Target, the electron transporter SenC from Ramlibacter (possibly a single domain): MLVNQDNVPVRFYEDLVRGRHVIAINFMYAQCSDICPSTTANLVRVQALLGERLGREVRMASISVDPERDTPNILKAYARTFGARSGWQFFTGRSKDITRLRRHLGAFERDPELDRDKTQHTGMVVYGNESRGRWGRVSALADPQRIFESITRWA

Starting design, a minibinder of 71 residues: SIEEFFEEMEEKYNKKFPGVHIRFWTDGNSLFFEFIYKDKSFKFDEFEEIFSAFNDVYREFNDDDFRRRRR

Computed backbone of the complex, before any changes:
Amino acid sequence: MLVNQDNVPVRFYEDLVRGRHVIAINFMYAQCSDICPSTTANLVRVQALLGERLGREVRMASISVDPERDTPNILKAYARTFGARSGWQFFTGRSKDITRLRRHLGAFERDPELDRDKTQHTGMVVYGNESRGRWGRVSALADPQRIFESITRWA
Amino acid sequence: SIEEFFEEMEEKYNKKFPGVHIRFWTDGNSLFFEFIYKDKSFKFDEFEEIFSAFNDVYREFNDDDFRRRRR
Repeated sequence: MLVNQDNVPVRFYEDLVRGRHVIAINFMYAQCSDICPSTTANLVRVQALLGERLGREVRMASISVDPERDTPNILKAYARTFGARSGWQFFTGRSKDITRLRRHLGAFERDPELDRDKTQHTGMVVYGNESRGRWGRVSALADPQRIFESITRWA
Repeated sequence: SIEEFFEEMEEKYNKKFPGVHIRFWTDGNSLFFEFIYKDKSFKFDEFEEIFSAFNDVYREFNDDDFRRRRR
């Protein structure tokens, strides 16, 4: 169970993944000062490229890896700062649920010391279309046009 | 060659995960992968293992010695 920036409970598979749309997922946290501003800015440009497809054919989900600090209100302020539109949601949740989810999506380091470093999990975008059973991954620091092309490949 | 590497990895991981069909490819800079479920009886445990396999392929693909040898 996840909680979005408007404090709405959301189930990861049933509400975000299942369906005929593409879901594009990245990991971030609000206090991330180096890499996350760049990765979020890339996703803002992807949002612009998606246009009307965002919220219809493509949904974007940014998931906090610092859920103890990232409250729904903090994520809402973060989303407003970057100009995220309604098809792009930001999620927090219980630390156990977040850790399980990021590991399932490959945001995981075998070295426990590296895995505890939250910034190690913020450099990726996982995307998929569950109705087509297709999934992929691209760097969140890649050219926004390349990220956009990867995400729409499965639409 | 990179094509032979992808064929080897696809054979290895398609055997390990018989419930999915896995492919790898590149545009010259980035590694891409897809996996397609053969049956909608999806299990999240396999999801984690499949992405772990992708992480291993990604590391090898970005190894400078590997790319030099596979030219």

The site combines a target strand, Gly133 to Val138, with neighboring helices and loops. The binder's second strand pairs with it through backbone hydrogen bonds at target Gly133 and Trp135, while the binder's second helix lies across target Arg103 to Arg110. All structures and outcomes here come from a model, and remain plausible but untested predictions.

Each step modifies the working design, the best so far, and is compared with it. Substituted residues are always the binder's, and their contact partners the target's.

We begin with Phe47 to Asn and Phe51 to Met, both in the second helix. Phe47 rests on Leu105 and Trp135, and Phe51 on Leu105, Gly106 and Val126. The pair is predicted to be severely damaging. The model cannot place the variant reliably, perhaps because a largely nonpolar patch loses both rings at once.

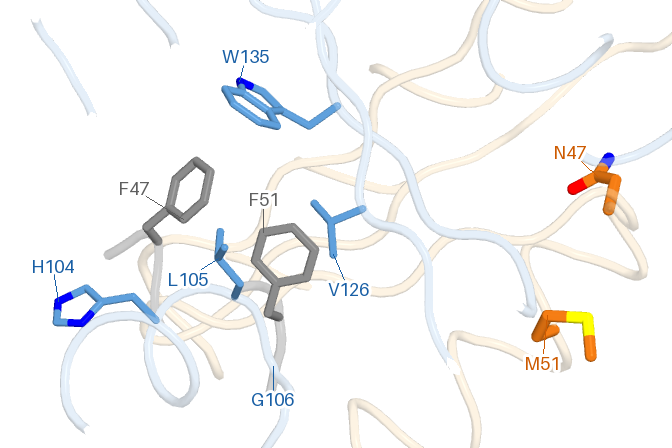
Phe47 to Asn and Phe51 to Met, overlaid on the earlier pose near target Leu105, Val126 and Trp135, with old side chains gray, new ones orange and target residues blue. Each close-up shows one of several predicted models, with close polar atoms joined by dashes; some don't hold up in repeat predictions, and the text doesn't count them.

Step 2 combines Ile36 to Phe, in the strand against Arg134, with Phe54 to Asn, in the helix against Arg137. It underperforms badly in silico. Again no dependable pose emerges; lost packing on Arg137 may contribute, but the substitutions cannot be separated.

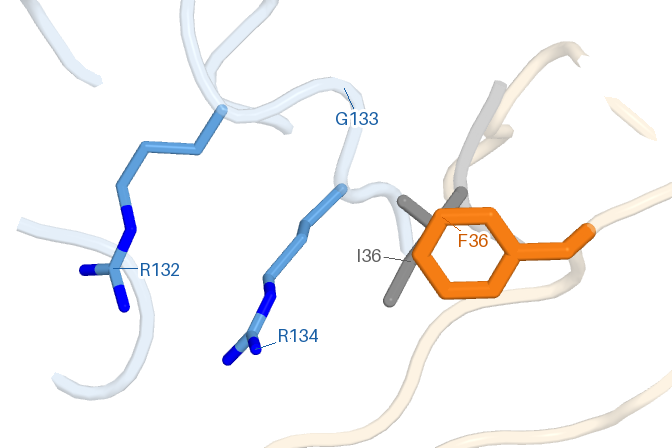
Ile36 to Phe, overlaid on the earlier pose near target Arg134.

Step 3 makes one substitution, Tyr37 to Lys. The tyrosine pairs its backbone with Gly133 and leans on Trp135. The change is predicted to be helpful and enters the working design. Lysine keeps the backbone bond and forms a salt bridge with Glu130, the likely source of the gain. Binder Glu34 also picks up hydrogen bonds to Tyr127 and Trp154.

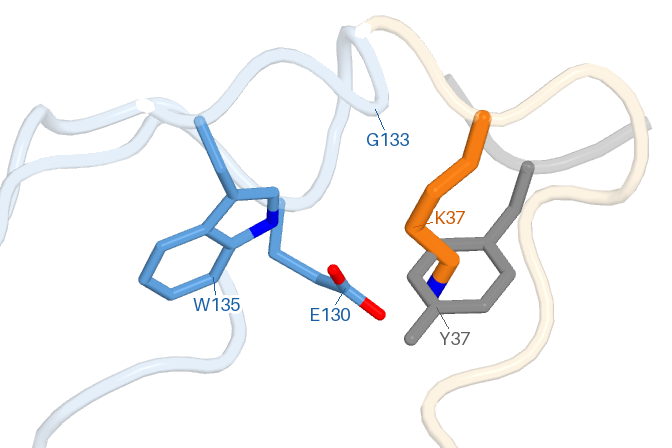
Tyr37 to Lys, with target Glu130, Gly133 and Trp135.

Next come Ile36 to Glu and Glu48 to Arg. Ile36 lies against Arg134, while Glu48, in the helix, bridges to Arg103 and hydrogen-bonds to His104. The predicted effect is positive, and both are kept. Glu36 adds a salt bridge to its packing on Arg134, whereas Arg48 gives up the Arg103 bridge but holds His104. Charge pairing at Arg134 is a plausible, though unisolated, explanation.

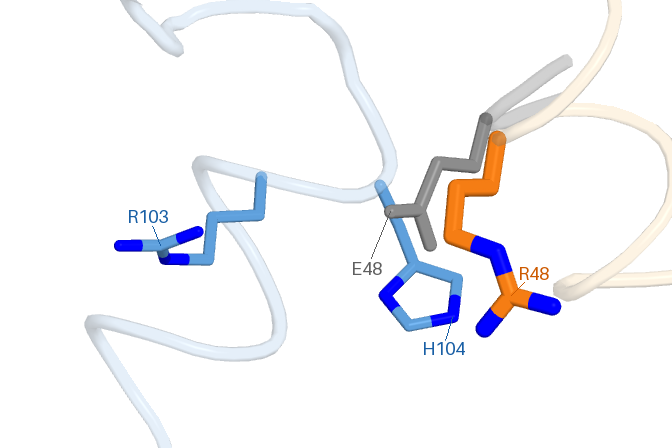
Glu48 to Arg, with target Arg103 and His104.

Step 5 introduces Glu34 to Lys, Lys37 to Arg and Phe42 to Ile. Glu34 bridges to Arg153 and touches Trp154, Lys37 pairs with Gly133, and Phe42, in a loop, covers Tyr13, Val17 and Trp135. This variant is expected to be a much weaker binder. The pose shifts, backbone bonds to Gly133, Trp135 and Arg137 disappear, and Ile42 loses the ring's packing. Lys34 ends up near Arg134, where repulsion may help unsettle the strand.

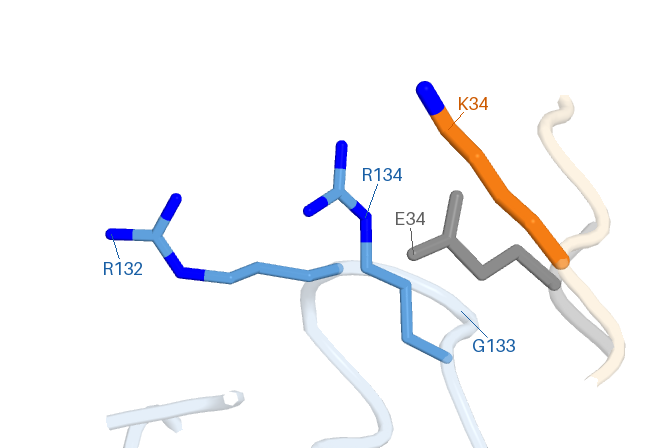
Glu34 to Lys near target Arg134, with the old binder overlaid on the new pose.

Step 6 tests Phe47 to Leu alone, at a position now packed against Trp135. It is predicted to be harmful. Leucine still reaches Trp135, but binder Lys40 loses Arg132 and Gly133, and Phe42 leaves Tyr13. A branched side chain may fit the tryptophan less well than a flat ring.

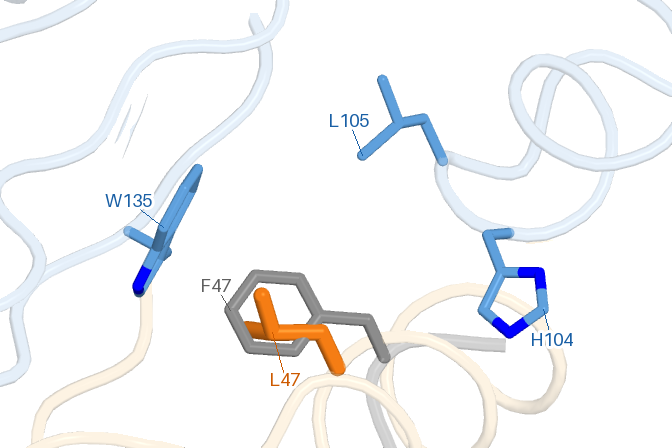
Phe47 to Leu, with target His104, Leu105 and Trp135.

Step 7 repeats Phe47 to Leu, beside Trp135, and adds Asp64 to Val in the third helix, where the aspartate has no lasting target contact. The predicted effect is strongly negative. The deeper drop points to Val64, but it makes no stable contact either, so the interface does not explain the difference.

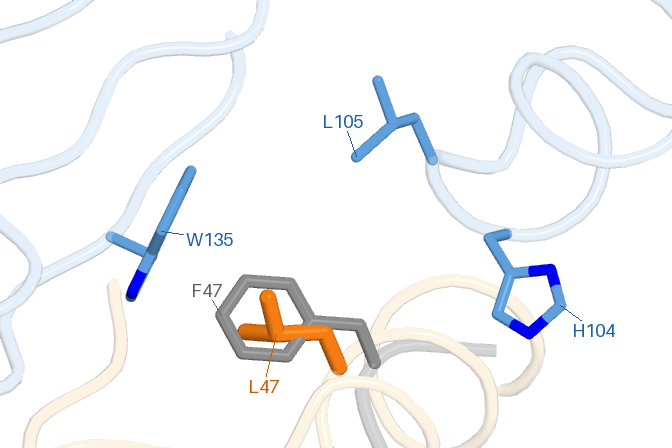
Phe47 to Leu in the variant with Val64, near target Leu105 and Trp135.

In step 8 we have Phe35 to Asn and Phe44 to Leu. Phe35 pairs with Trp135 and packs against it, while Phe44, in the helix, contacts Phe12, Arg100, Leu101 and His104. Together they are predicted to be highly damaging. The binder has no reliable placement, probably because both strand and helix lose an aromatic anchor.

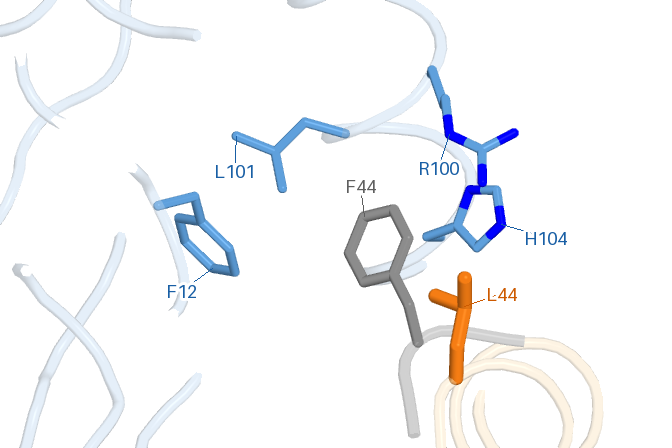
Phe44 to Leu, overlaid on the earlier pose near target Phe12, Leu101 and His104.

Step 9 enlarges two helix residues: Phe47 to Trp, against Trp135, and Ser52 to Tyr, where the serine only grazes Arg110. The variant underperforms by a wide margin in silico. Trp47 reaches Leu105 as well as Trp135, and Tyr52 meets Phe108, but binder Lys40 and Phe42 lose contacts. The added bulk may disturb how the helix seats.

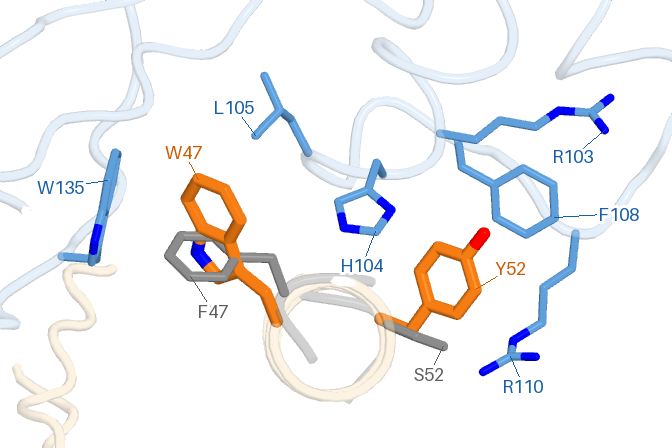
Phe47 to Trp and Ser52 to Tyr, with target Leu105, Phe108 and Trp135.

Step 10 brings Phe33 to Glu, Glu36 to Trp and Phe47 to His. Phe33 pairs with and lies against Arg137, Glu36 bridges to Arg134, and Phe47 touches Trp135. The combination is predicted to be advantageous, and all three are carried forward. Glu33 keeps the backbone bond and adds a salt bridge to Arg137, Trp36 retains only packing on Arg134, and His47 stays on Trp135. Binder Lys37 also bridges to Glu130 again. These charge pairs may outweigh the lost one, though no substitution can claim the gain alone.

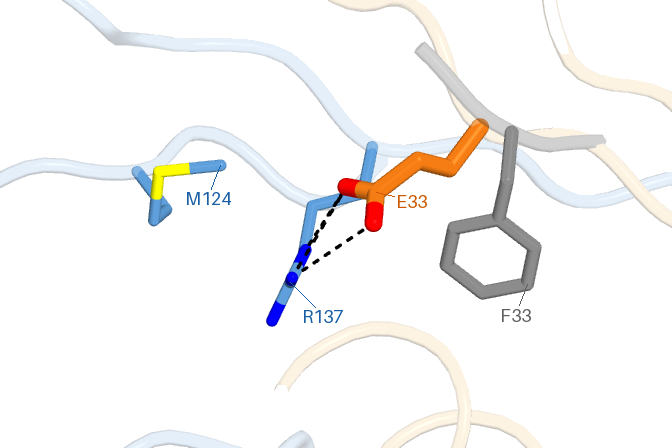
Phe33 to Glu, with target Met124 and Arg137.

Step 11 is Arg48 to Leu. The arginine rests on His104, close to the similarly charged Arg103. The substitution is predicted to be harmless but brings no gain, so arginine stays. Leucine also packs on His104, suggesting that this contact needs no charge.

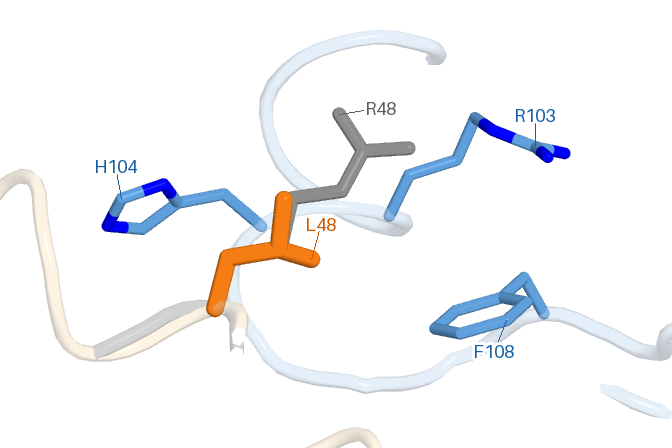
Arg48 to Leu, with target Arg103, His104 and Phe108.

Step 12 changes Asp27 to Gln in a loop that touches Arg146. In silico the variant performs about the same, and it is not adopted. Glutamine preserves the contact, so the acid seems to contribute little here.

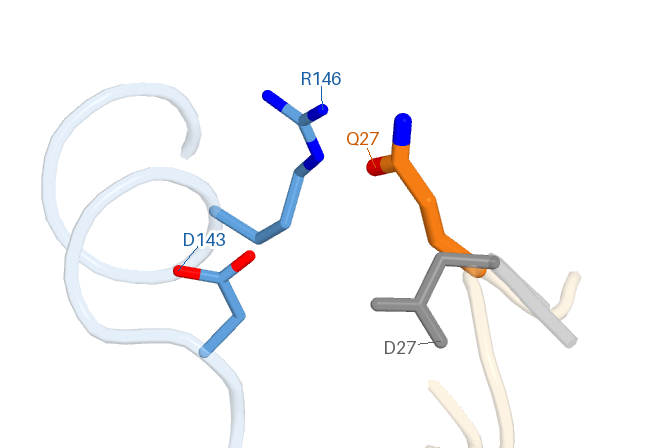
Asp27 to Gln, with target Asp143 and Arg146.

Step 13 pairs Phe44 to Ala with Asp45 to Asn. Phe44 now sits among Phe12, Tyr13, Val17, His104, Glu130 and Trp135, while Asp45 just brushes His104. We expect a weaker binder from this pair. Neither new residue holds a steady contact, and binder Lys37 loses its Glu130 bridge. Emptying the space that the ring filled is the likelier cause.

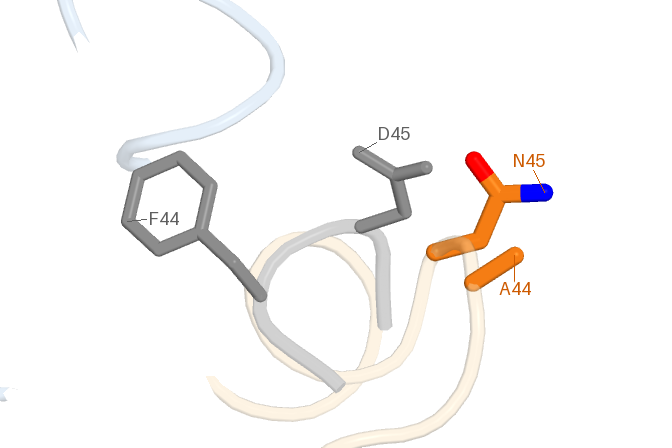
Phe44 to Ala and Asp45 to Asn, with the old binder overlaid on the new pose and no target residue near enough to draw.

Step 14 makes Phe54 to Ile and Asn55 to Ala. Both original residues hydrogen-bond to Arg137; Phe54 also packs on it, and Asn55 bonds to the backbone of Gly106. The predicted effect is negative. The replacements scarcely reach Arg137, which probably loosens this part of the helix.

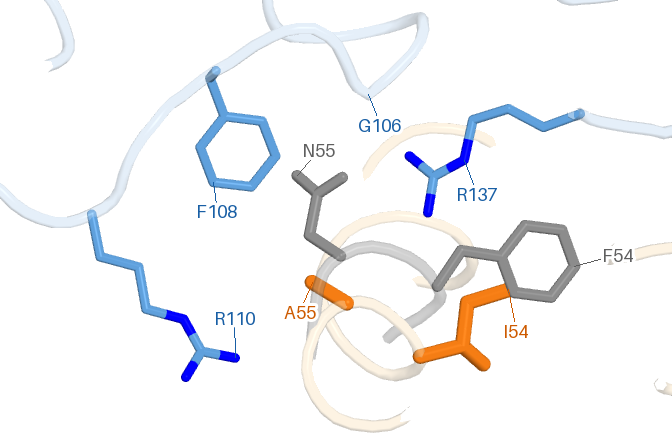
Phe54 to Ile and Asn55 to Ala, with target Gly106 and Arg137.

Step 15 combines Phe32 to Ile, Glu34 to Asp and Arg48 to Lys. In the strand, Phe32 touches Val138 and Arg146, and Glu34 meets Arg153 and Trp154; Arg48 lies on His104. The set is predicted to be tolerated, with no real change, and the working design stands. Ile32 loses Val138, but Asp34 keeps the Arg153 salt bridge and Lys48 stays on His104, apparently preserving what matters.

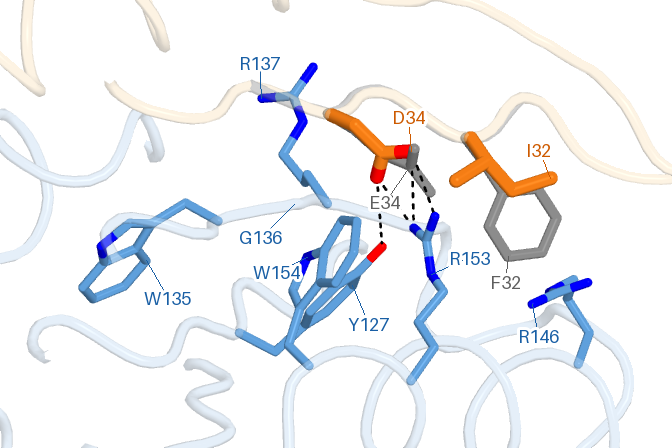
Phe32 to Ile and Glu34 to Asp, with target Arg146, Arg153 and Trp154.

In step 16, Phe35 to Tyr alters the strand residue on Trp135, and Asn55 to Gly alters the partner of Gly106 and Arg137. The variant underperforms in silico. Tyr35 retains the Trp135 contacts, whereas Gly55 loses the asparagine's hydrogen bonds and binder Phe54 comes off Arg137. Suspicion falls on glycine, which also tends to destabilize helices.

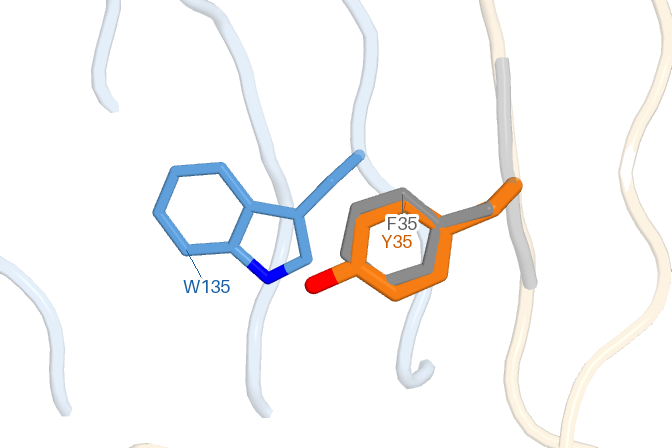
Phe35 to Tyr, with target Trp135.

Step 17 joins Phe32 to Met, against Val138 and Arg146, with Phe44 to Leu, in the pocket lined by Phe12, Tyr13, His104 and Trp135. This is predicted to be harmful. Met32 keeps its partners, but Leu44 touches only Tyr13. As with alanine, a smaller side chain seems unable to fill the pocket.

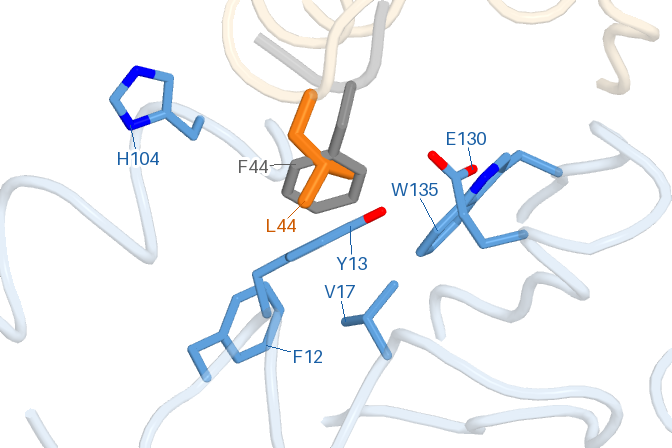
Phe44 to Leu, with target Phe12, Tyr13, Val17, His104 and Trp135.

Step 18 tries Phe32 to Gln, His47 to Tyr and Phe51 to Ile. Phe32 contacts Val138 and Arg146, His47 contacts Trp135, and Phe51 spans Leu105, Val126 and Arg137. A far weaker binder is expected. Tyr47 gains a hydrogen bond to Glu130, but Gln32 loses Arg146, Ile51 reaches only Leu105 and Gly106, and binder Tyr58 leaves Met124. Poorer packing under the helix may be responsible.

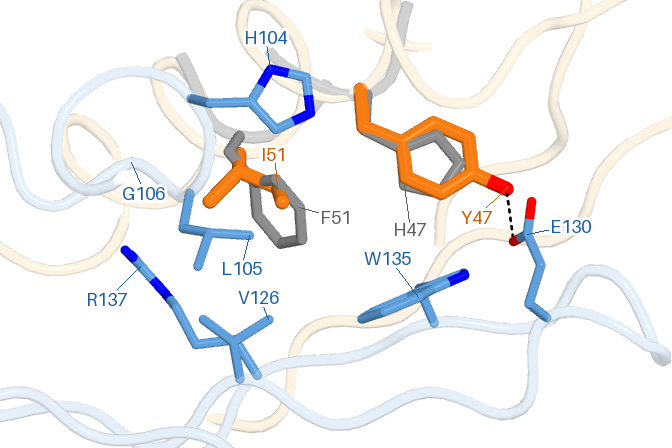
His47 to Tyr and Phe51 to Ile, with target Leu105, Val126, Glu130 and Trp135.

Step 19 makes Trp36 to Glu and Asp45 to Glu. Trp36 lies against Arg134, and Asp45 has only a glancing contact with His104. The variant outperforms the working design in silico, and both substitutions are kept. Glu36 restores the salt bridge to Arg134, the more probable reason, since Glu45 remains as peripheral as the aspartate.

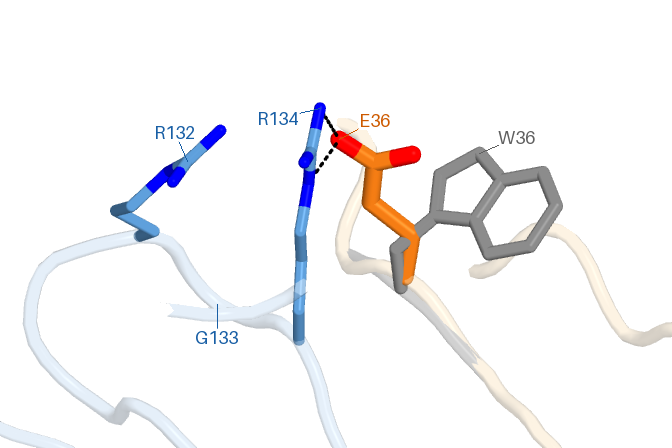
Trp36 to Glu, with target Arg132, Gly133 and Arg134.

This is the best design overall. It carries Phe33 to Glu, Ile36 to Glu, Tyr37 to Lys, Asp45 to Glu, Phe47 to His and Glu48 to Arg, and it far outperforms the start in silico, with a confidently modelled interface.

Final design: SIEEFFEEMEEKYNKKFPGVHIRFWTDGNSLFEEFEKKDKSFKFEEHREIFSAFNDVYREFNDDDFRRRRR

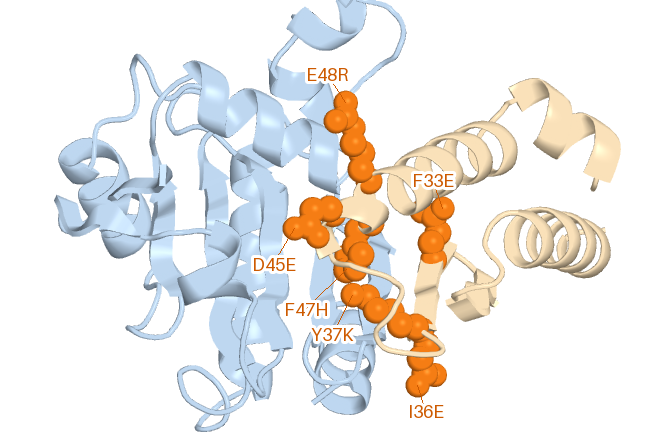
The final complex, with the target pale blue, the binder pale orange and side chains that differ from the start as orange spheres.

For this target, the predictions favor a paired strand whose charges complement their neighbors: acids at binder positions 33, 34 and 36 for target Arg137, Arg153 and Arg134, and lysine at 37 for Glu130. They also favor keeping binder Phe35 on Trp135, Phe44 in the pocket by Phe12 and Tyr13, Phe51 over Leu105 and Val126, and Phe54 and Asn55 at Arg137, although these were changed only in combinations. Position 47 appears to suit a compact ring, histidine or phenylalanine, while 27 and 48 are more permissive.

The predictions argue against leucine at 47 and valine at 64 alongside it. More tentatively, they disfavor a positive charge at 34, extra bulk at 47 and 52, and trimming the side chains that seat the helix.